# Changing a minibinder against a RES domain-containing protein

The target is a RES domain-containing protein from Betaproteobacteria.

Target sequence: MFVWRISRKEFALDRTGYGASIKGQRWNSASIPAIYAGLSLGIAAMEKLVHTGSNLPLNLVVVRMTLPDDNSLYKIPPPDALPDGWSALPGSPTAATYGDSFLLNGKYLGLIVPSAVIPEARNIVINPNHPMMKEVTIEIIRNFTFDSRLRS

Starting minibinder: DEVAEIKELIRLLERRYQRLKRARESGSSSSESESEYRYARRGLQVLLRLFDSASEGSSLAEEVVAALQ

Folding the sequences together gives this model.
């Protein structure tokens, strides 16, 4: 299956999840590596840009990741199984603790979760230390240059 | 396609935005709902610009092809 990221070119082919480990993100604590993507390009672009201020980074690219189609590799919790407060903005300690458990137990390649901004849309958290990460392909598709006005 | 997906995201987020805006105008907002409102508004602004970019590119490509025939 295809999943999508908007990333600076120098980090576009990263397989380590180092960036997310620096401060943590919604679904991981600091020091725990993770790779974040959207299940569609539109949601991935919205997620990147909604958290970015007026100073959009230069040299952004569209990244496509190709993941194995084996459904057993993915944890897809129903919304009522998610921790209370998971959708808090800008972040959620309970979502981070939940994601840490997924990343550290190593059972699944990916955790598929709702967007906190558009709950009907889906993001994926990818475990870079999972053995099936070797079956993941990462490709730069094009520059993200649709409109420089998106910097606002 | 990309345009159709962006339109659906706009529809979903616009409904959420209007609900949050009405709650804010009626004085029912909390610090949590204020954050949800700001993110919904910013996300909608982003999606509208992504829609303009994707549609403009498509229209321009079609116009160029038509002009060359």
């Amino acid at each position: 299956m295809f999943v999508w990221r908007i990333s600076r070119k120098e980090f576009a082919l990263d397989r380590t999840g180092y960036g997310a480990s620096i401060k943590g993100q919604r679904w991981n604590s600091a020091s725990i590596p993770a790779i974040y993507a959207g299940l569609s390009l539109g949601i991935a672009a919205m997620e990147k840009l909604v958290h970015t201020g007026s100073n959009l980074p230069l040299n952004l690219v569209v990244v496509r990741m190709t993941l194995p189609d084996d459904n057993s590799l993915y944890k897809i919790p129903p919304p009522d199984a998610l921790p209370d407060g998971w959708s808090a903005l800008p972040g959620s300690p309970t979502a981070a603790t939940y994601g840490d458990s997924f990343l550290l137990n190593g059972k699944y390649l990916g955790l598929i979760v709702p967007s906190a901004v558009i709950p009907e849309a889906r993001n994926i958290v990818i475990n870079p230390n999972h053995p099936m990460m070797k079956e993941v392909t990462i490709e730069i598709i094009r520059n993200f240059t649709f409109d420089s006005r998106l910097r606002s | 396609d990309e345009v159709a997906e962006i339109k659906e995201l706009i529809r979903l987020l616009e409904r959420r935005y209007q609900r949050l805006k009405r709650a804010r105008e009626s004085g029912s907002s909390s610090s949590e709902s204020e954050s949800e409102y700001r993110y919904a508004r910013r996300g909608l602004q982003v999606l509208l610009r992504l829609f303009d970019s994707a549609s403009e590119g498509s229209s321009l490509a079609e116009e160029v092809v038509a002009a060359l025939q």

All structures and effects on binding described here were computed, and none has been tested experimentally.

## 1. E5Q, L13R and L47F

Together, E5Q, L13R and L47F were predicted to impair binding severely. In the binder's first helix, Glu5 had hydrogen-bonded to target Ser40 and Leu13 had rested against target Val117 and Ile118. In the second, Leu47 had met target Met46. The candidate could not be placed reliably, perhaps because arginine brought charge to a greasy patch.

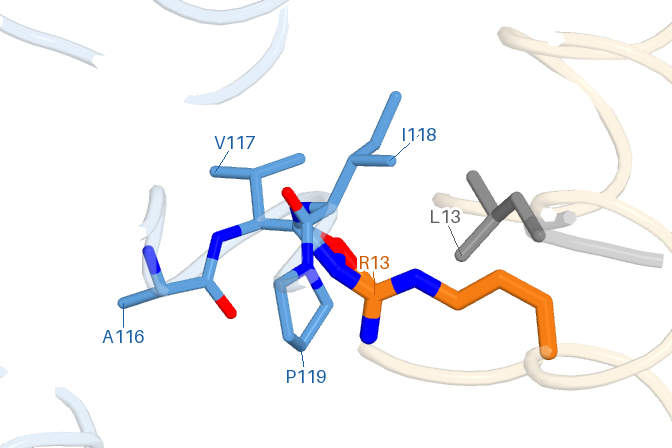
L13R near target Val117 and Ile118, with the old side chain gray, the new one orange and target residues blue. These views use one predicted model apiece and draw its polar contacts as dashes; the text goes by what most predictions agree on, which may be fewer bonds.

## 2. E2D and E5D

Predicted affinity held steady with E2D and E5D. The shorter Asp2 lost the salt bridge to target Arg142, while Asp5 kept hydrogen bonds to target Ser40 and the Gly42 backbone. Binder Arg16 gained one to the target's Val117 backbone, possibly compensating. The starting design remained the parent sequence.

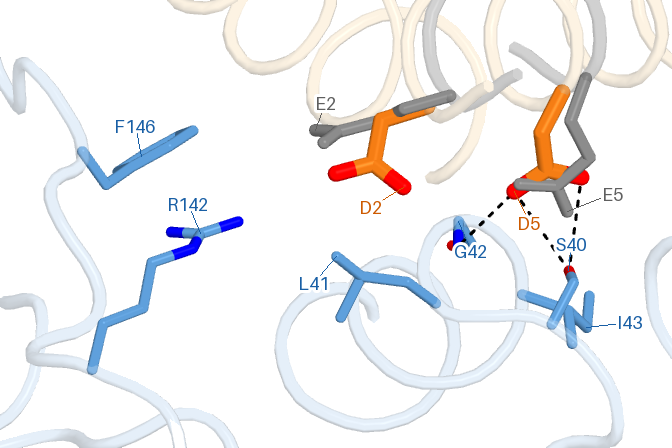
E5D and E2D beside target Ser40, Gly42 and Arg142.

## 3. L12V and R49K

The candidate carrying L12V and R49K was predicted to bind far more weakly. Binder Leu12 had lain against target Ile118 and Glu120, and Arg49 against target Leu150. Both replacements were chemically conservative but shorter, so lost reach may explain why no convincing complex emerged.

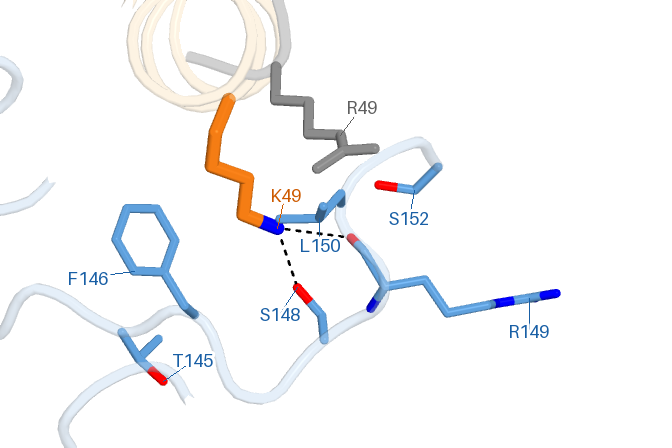
R49K near target Phe146 and Leu150.

## 4. E2F, E5W and R42Y

A steep drop in predicted affinity followed E2F, E5W and R42Y. Aromatic rings replaced three charged binder residues, including Arg42, which had hydrogen-bonded to the target's Thr52 backbone. The rings probably suited these polar contacts poorly, though the binding arrangement was too uncertain to tell.

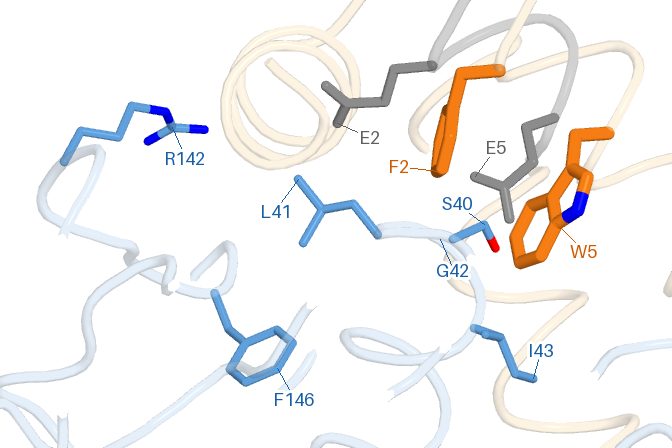
E5W and E2F near target Ser40 and Arg142.

## 5. E2W, E36R and L50N

E2W, E36R and L50N were expected to reduce affinity sharply. Binder Glu36 had only grazed target Leu89, but Leu50 had nestled against target Ala45 and Phe144, an awkward setting for polar asparagine. Tryptophan also ruled out the salt bridge at position 2. No dependable model of the complex resulted.

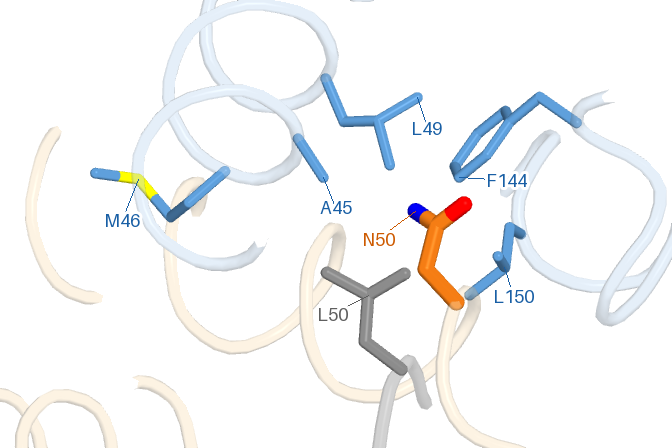
L50N near target Ala45 and Phe144, with the variant overlaid on the earlier design's pose.

## 6. E2F and L47D

Pairing E2F with L47D was predicted to weaken binding greatly, leaving the binder's position unresolved. Phe2 could not form a salt bridge, and Asp47 put a charge where leucine had touched target Met46. Since candidate 2 tolerated losing that bridge, the aspartate is a plausible cause, though the new ring may also have mattered.

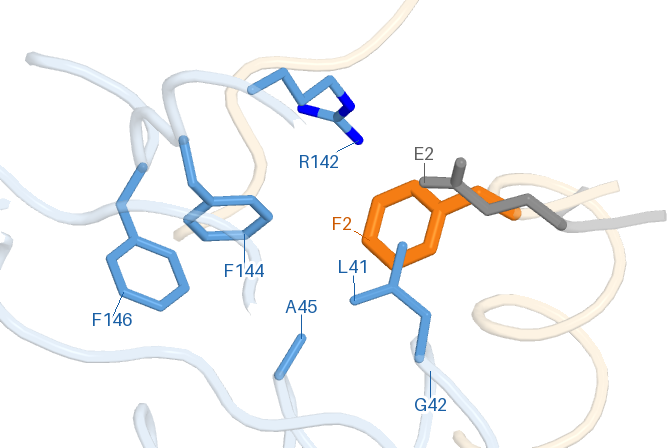
E2F near target Leu41 and Arg142.

## 7. V46I and E62A

With V46I and E62A, the binder was predicted to bind more tightly. Its Val46 had contacted target Leu49, and the larger isoleucine also reached target Val50 and Phe146. Binder Arg42 and Arg49 gained backbone hydrogen bonds to target Leu49 and Asp147, respectively.

Position 62, in the third helix, made no lasting target contact before or after. Fuller hydrophobic packing is thus the likelier explanation, although neither change was tried alone. This became the parent sequence.

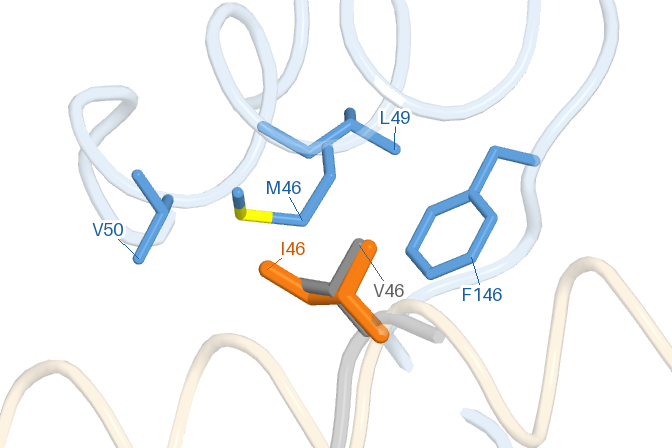
V46I among target Leu49, Val50 and Phe146.

## 8. R16A and L50E

Predicted affinity decreased drastically with R16A and L50E. Alanine lacked the reach that had let binder Arg16 bond to the target's Val117 backbone and lean on Pro119. Glutamate brought charge to the nonpolar patch of target Ala45, Phe144 and Phe146. Either might explain the absence of a credible complex.

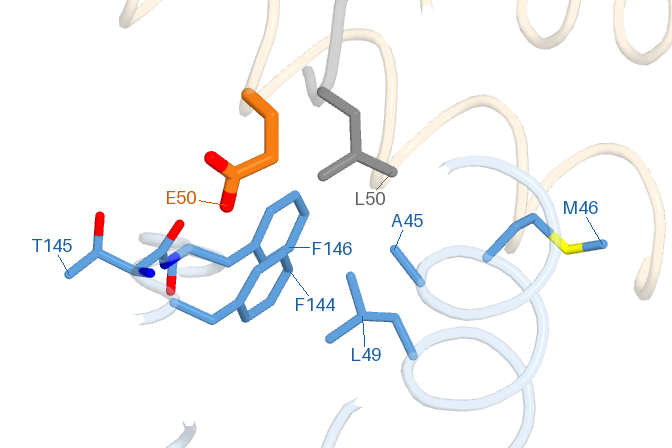
L50E near target Phe144 and Phe146, with the variant overlaid on the earlier design's pose.

## 9. E5D and R42K

E5D and R42K were predicted to impair binding heavily, and the binder found no clear placement. Asp5 had been tolerated earlier, which points toward position 42. There, arginine had hydrogen-bonded to the backbone of target Leu49, Val50 and Thr52. Lysine kept the charge, but its small amine probably could not replace arginine's broad guanidinium group.

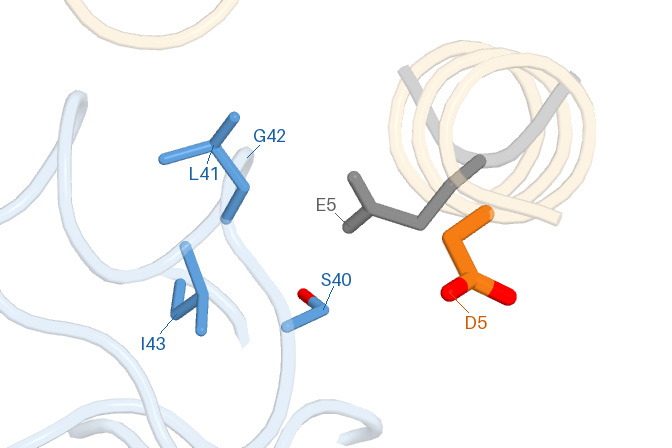
E5D beside target Ser40 and Gly42.

## 10. E5D and L50M

Combining E5D with L50M left predicted affinity essentially unchanged. Asp5 again bonded to target Ser40 and Gly42. Met50, still hydrophobic, kept target Ala45 and Phe146 but lost Phe144, and binder Arg49 lost its bond to target Asp147. The parent sequence was retained.

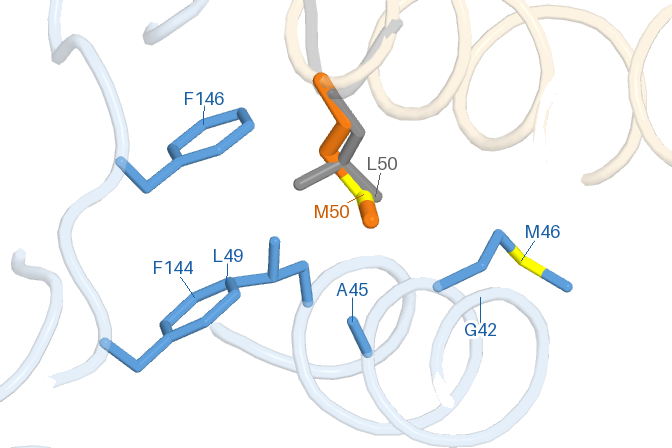
L50M among target Ala45, Phe144 and Phe146.

## 11. E5D, G43K and R49E

This candidate, with E5D, G43K and R49E, was expected to bind much more weakly. Binder Gly43 had sat at the edge of target Met46 and Val50, possibly leaving little room for lysine. Glu49 reversed a charge near target Asp147. With no trustworthy arrangement to inspect, crowding and repulsion both remain possibilities.

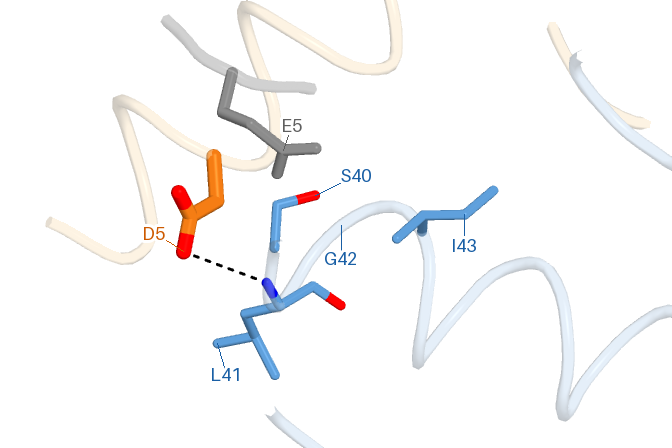
E5D near target Ser40, Gly42 and Ile43.

## 12. E5R, G43S and R49I

E5R, G43S and R49I brought a large decrease in predicted affinity and an uncertain binding geometry. Arg5 could not accept hydrogen bonds as glutamate had, Ser43 added a polar group near target Met46, and Ile49 could not bond to the target's Asp147 backbone through its side chain. Their effects could not be separated.

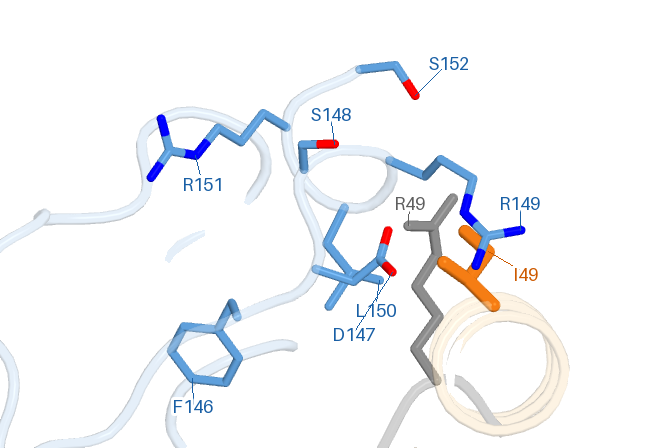
R49I near target Phe146, Asp147 and Leu150.

## 13. E5D, E36K and S53R

E5D, E36K and S53R were expected to enhance affinity. Where binder Glu36 had merely brushed target Leu89, lysine lay against it and hydrogen-bonded to target Ser87. Binder Ser53 had lacked a consistent partner, whereas arginine reached target Thr145. Asp5 kept its usual bonds, though binder Leu50 lost target Ala45.

The long side chains probably helped by extending the second helix's contacts at both ends, but neither was tested separately. All three changes entered the parent sequence.

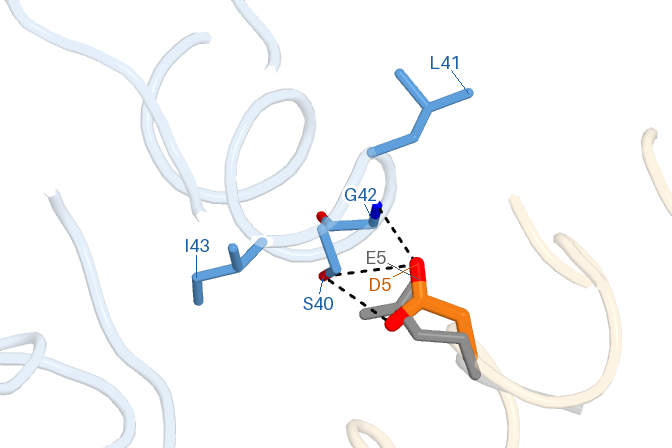
E5D alongside target Ser40 and Gly42.

## 14. L12W and L50M

L12W with L50M was predicted to bind far more weakly. Met50 had been tolerated in candidate 10, so suspicion falls on Trp12, which may have been too bulky for leucine's place against target Ile118 and Glu120. No reliable complex was available to confirm this.

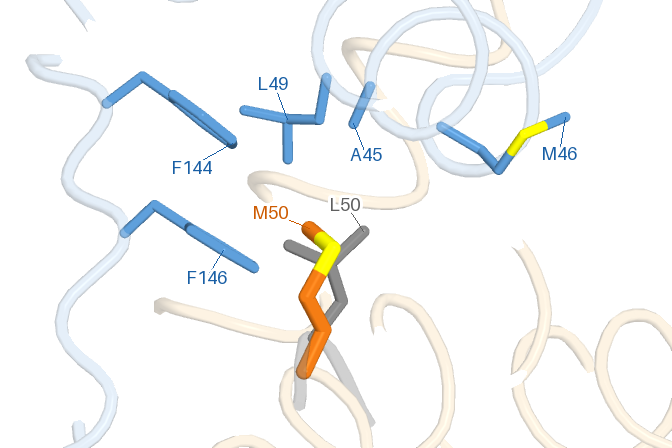
L50M near target Phe144 and Phe146, with the variant overlaid on the earlier design's pose.

## 15. L12W and R42K

Predicted affinity fell steeply for L12W plus R42K, and the binder's placement was again doubtful. The changes risked crowding target Ile118 and losing backbone bonds to target Leu49 and Thr52. Each had appeared in another much poorer candidate, but never alone.

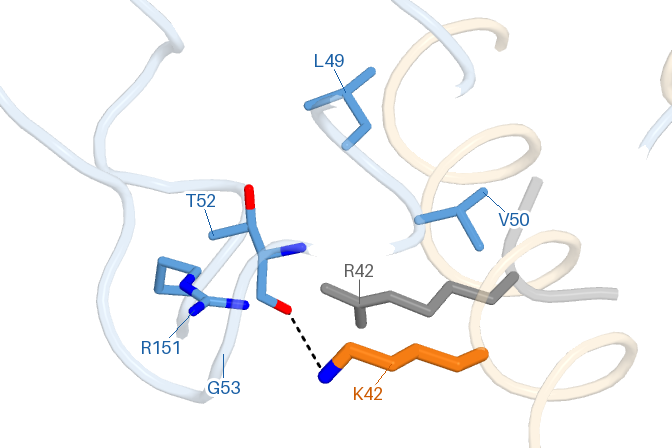
R42K near target Leu49, Val50 and Thr52.

## 16. L12I, R42Y and L47F

L12I, R42Y and L47F were expected to reduce affinity greatly. Isoleucine altered the shape facing target Ile118, tyrosine removed the binder's backbone-binding guanidinium, and phenylalanine added bulk beside target Met46. No settled arrangement emerged, suggesting that hydrophobic character alone was not enough.

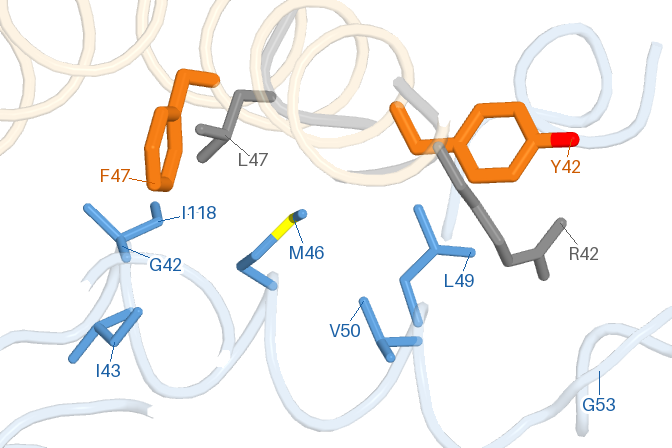
R42Y and L47F near target Met46, Leu49 and Val50.

## 17. R16F, Y39M and R53F

Introducing R16F, Y39M and R53F was predicted to impair binding severely. Binder Tyr39 had spanned target Val50, His51, Leu89 and Pro90, a surface that slender methionine might cover poorly. Neither phenylalanine could reproduce the arginines' hydrogen bonds to target Val117 and Thr145. The complex was too uncertain to assign a cause.

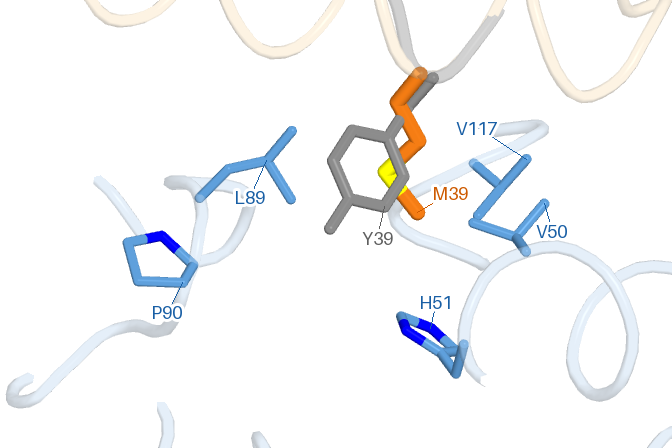
Y39M among target Val50, His51, Leu89 and Pro90.

## 18. E32Q and R49A

E32Q and R49A made no appreciable difference to predicted affinity. Binder position 32, previously without a regular partner, now touched target Ala88 and bonded to the Leu89 backbone. Binder residues 46, 49 and 50 lost target Phe146, while residues 42, 46 and 49 picked up target Leu150. Gains and losses may have balanced, and the parent sequence stayed.

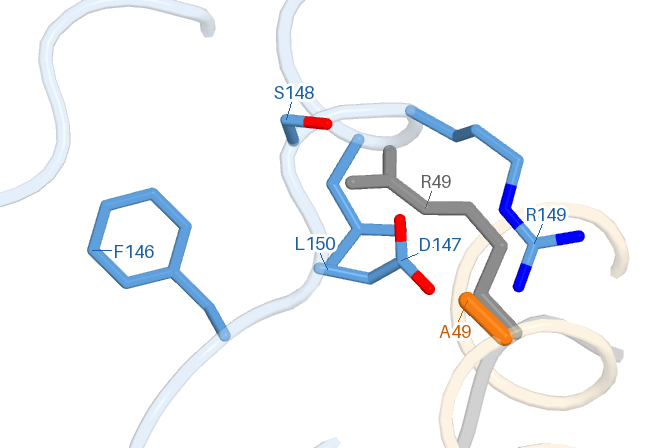
R49A near target Phe146 and Leu150.

## What this target wants from a binder

Candidate 13 was the best overall. Carrying E5D, E36K, V46I, S53R and E62A, it had a confidently modeled interface and was predicted to bind more tightly than the starting design.

Final sequence: DEVADIKELIRLLERRYQRLKRARESGSSSSESESKYRYARRGLQILLRLFDRASEGSSLAAEVVAALQ

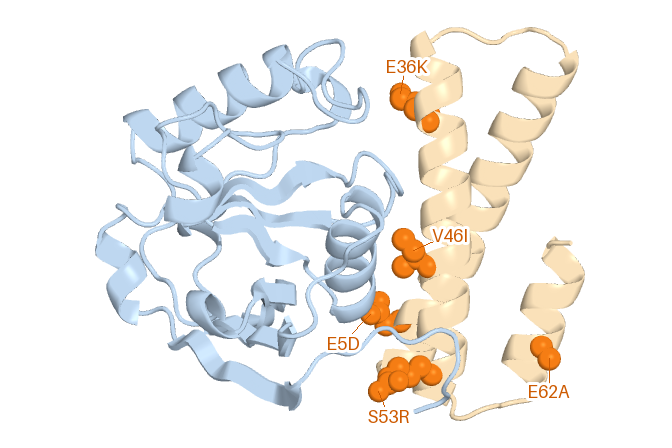
The final complex, with the target pale blue, the binder pale orange and side chains that differ from the start as orange spheres.

The predictions favor well-fitted hydrophobic side chains on two binder helices. On the first, leucines 9, 12 and 13 gathered around target Ile118. On the second, Tyr39 covered target Val50, His51, Leu89 and Pro90, while Ile46, Leu47 and Leu50 lined the patch formed by target Met46, Leu49, Phe144 and Phe146. Methionine was also acceptable at binder position 50.

Around that core, the models favor a small or medium acid at binder position 5 for target Ser40 and Gly42, arginines at 16 and 42 for exposed target backbone, and long basic residues at 36 and 53 for target Ser87 and Thr145. The binder's Glu2 salt bridge and Arg49 appeared more negotiable.

The predictions argue against polar or charged residues at binder positions 13, 47 and 50, aromatic rings at 2, 5 and 47, enlarging Gly43, and replacing Leu12, Arg16, Tyr39 or Arg42. Because every candidate combined changes, these preferences remain inferences.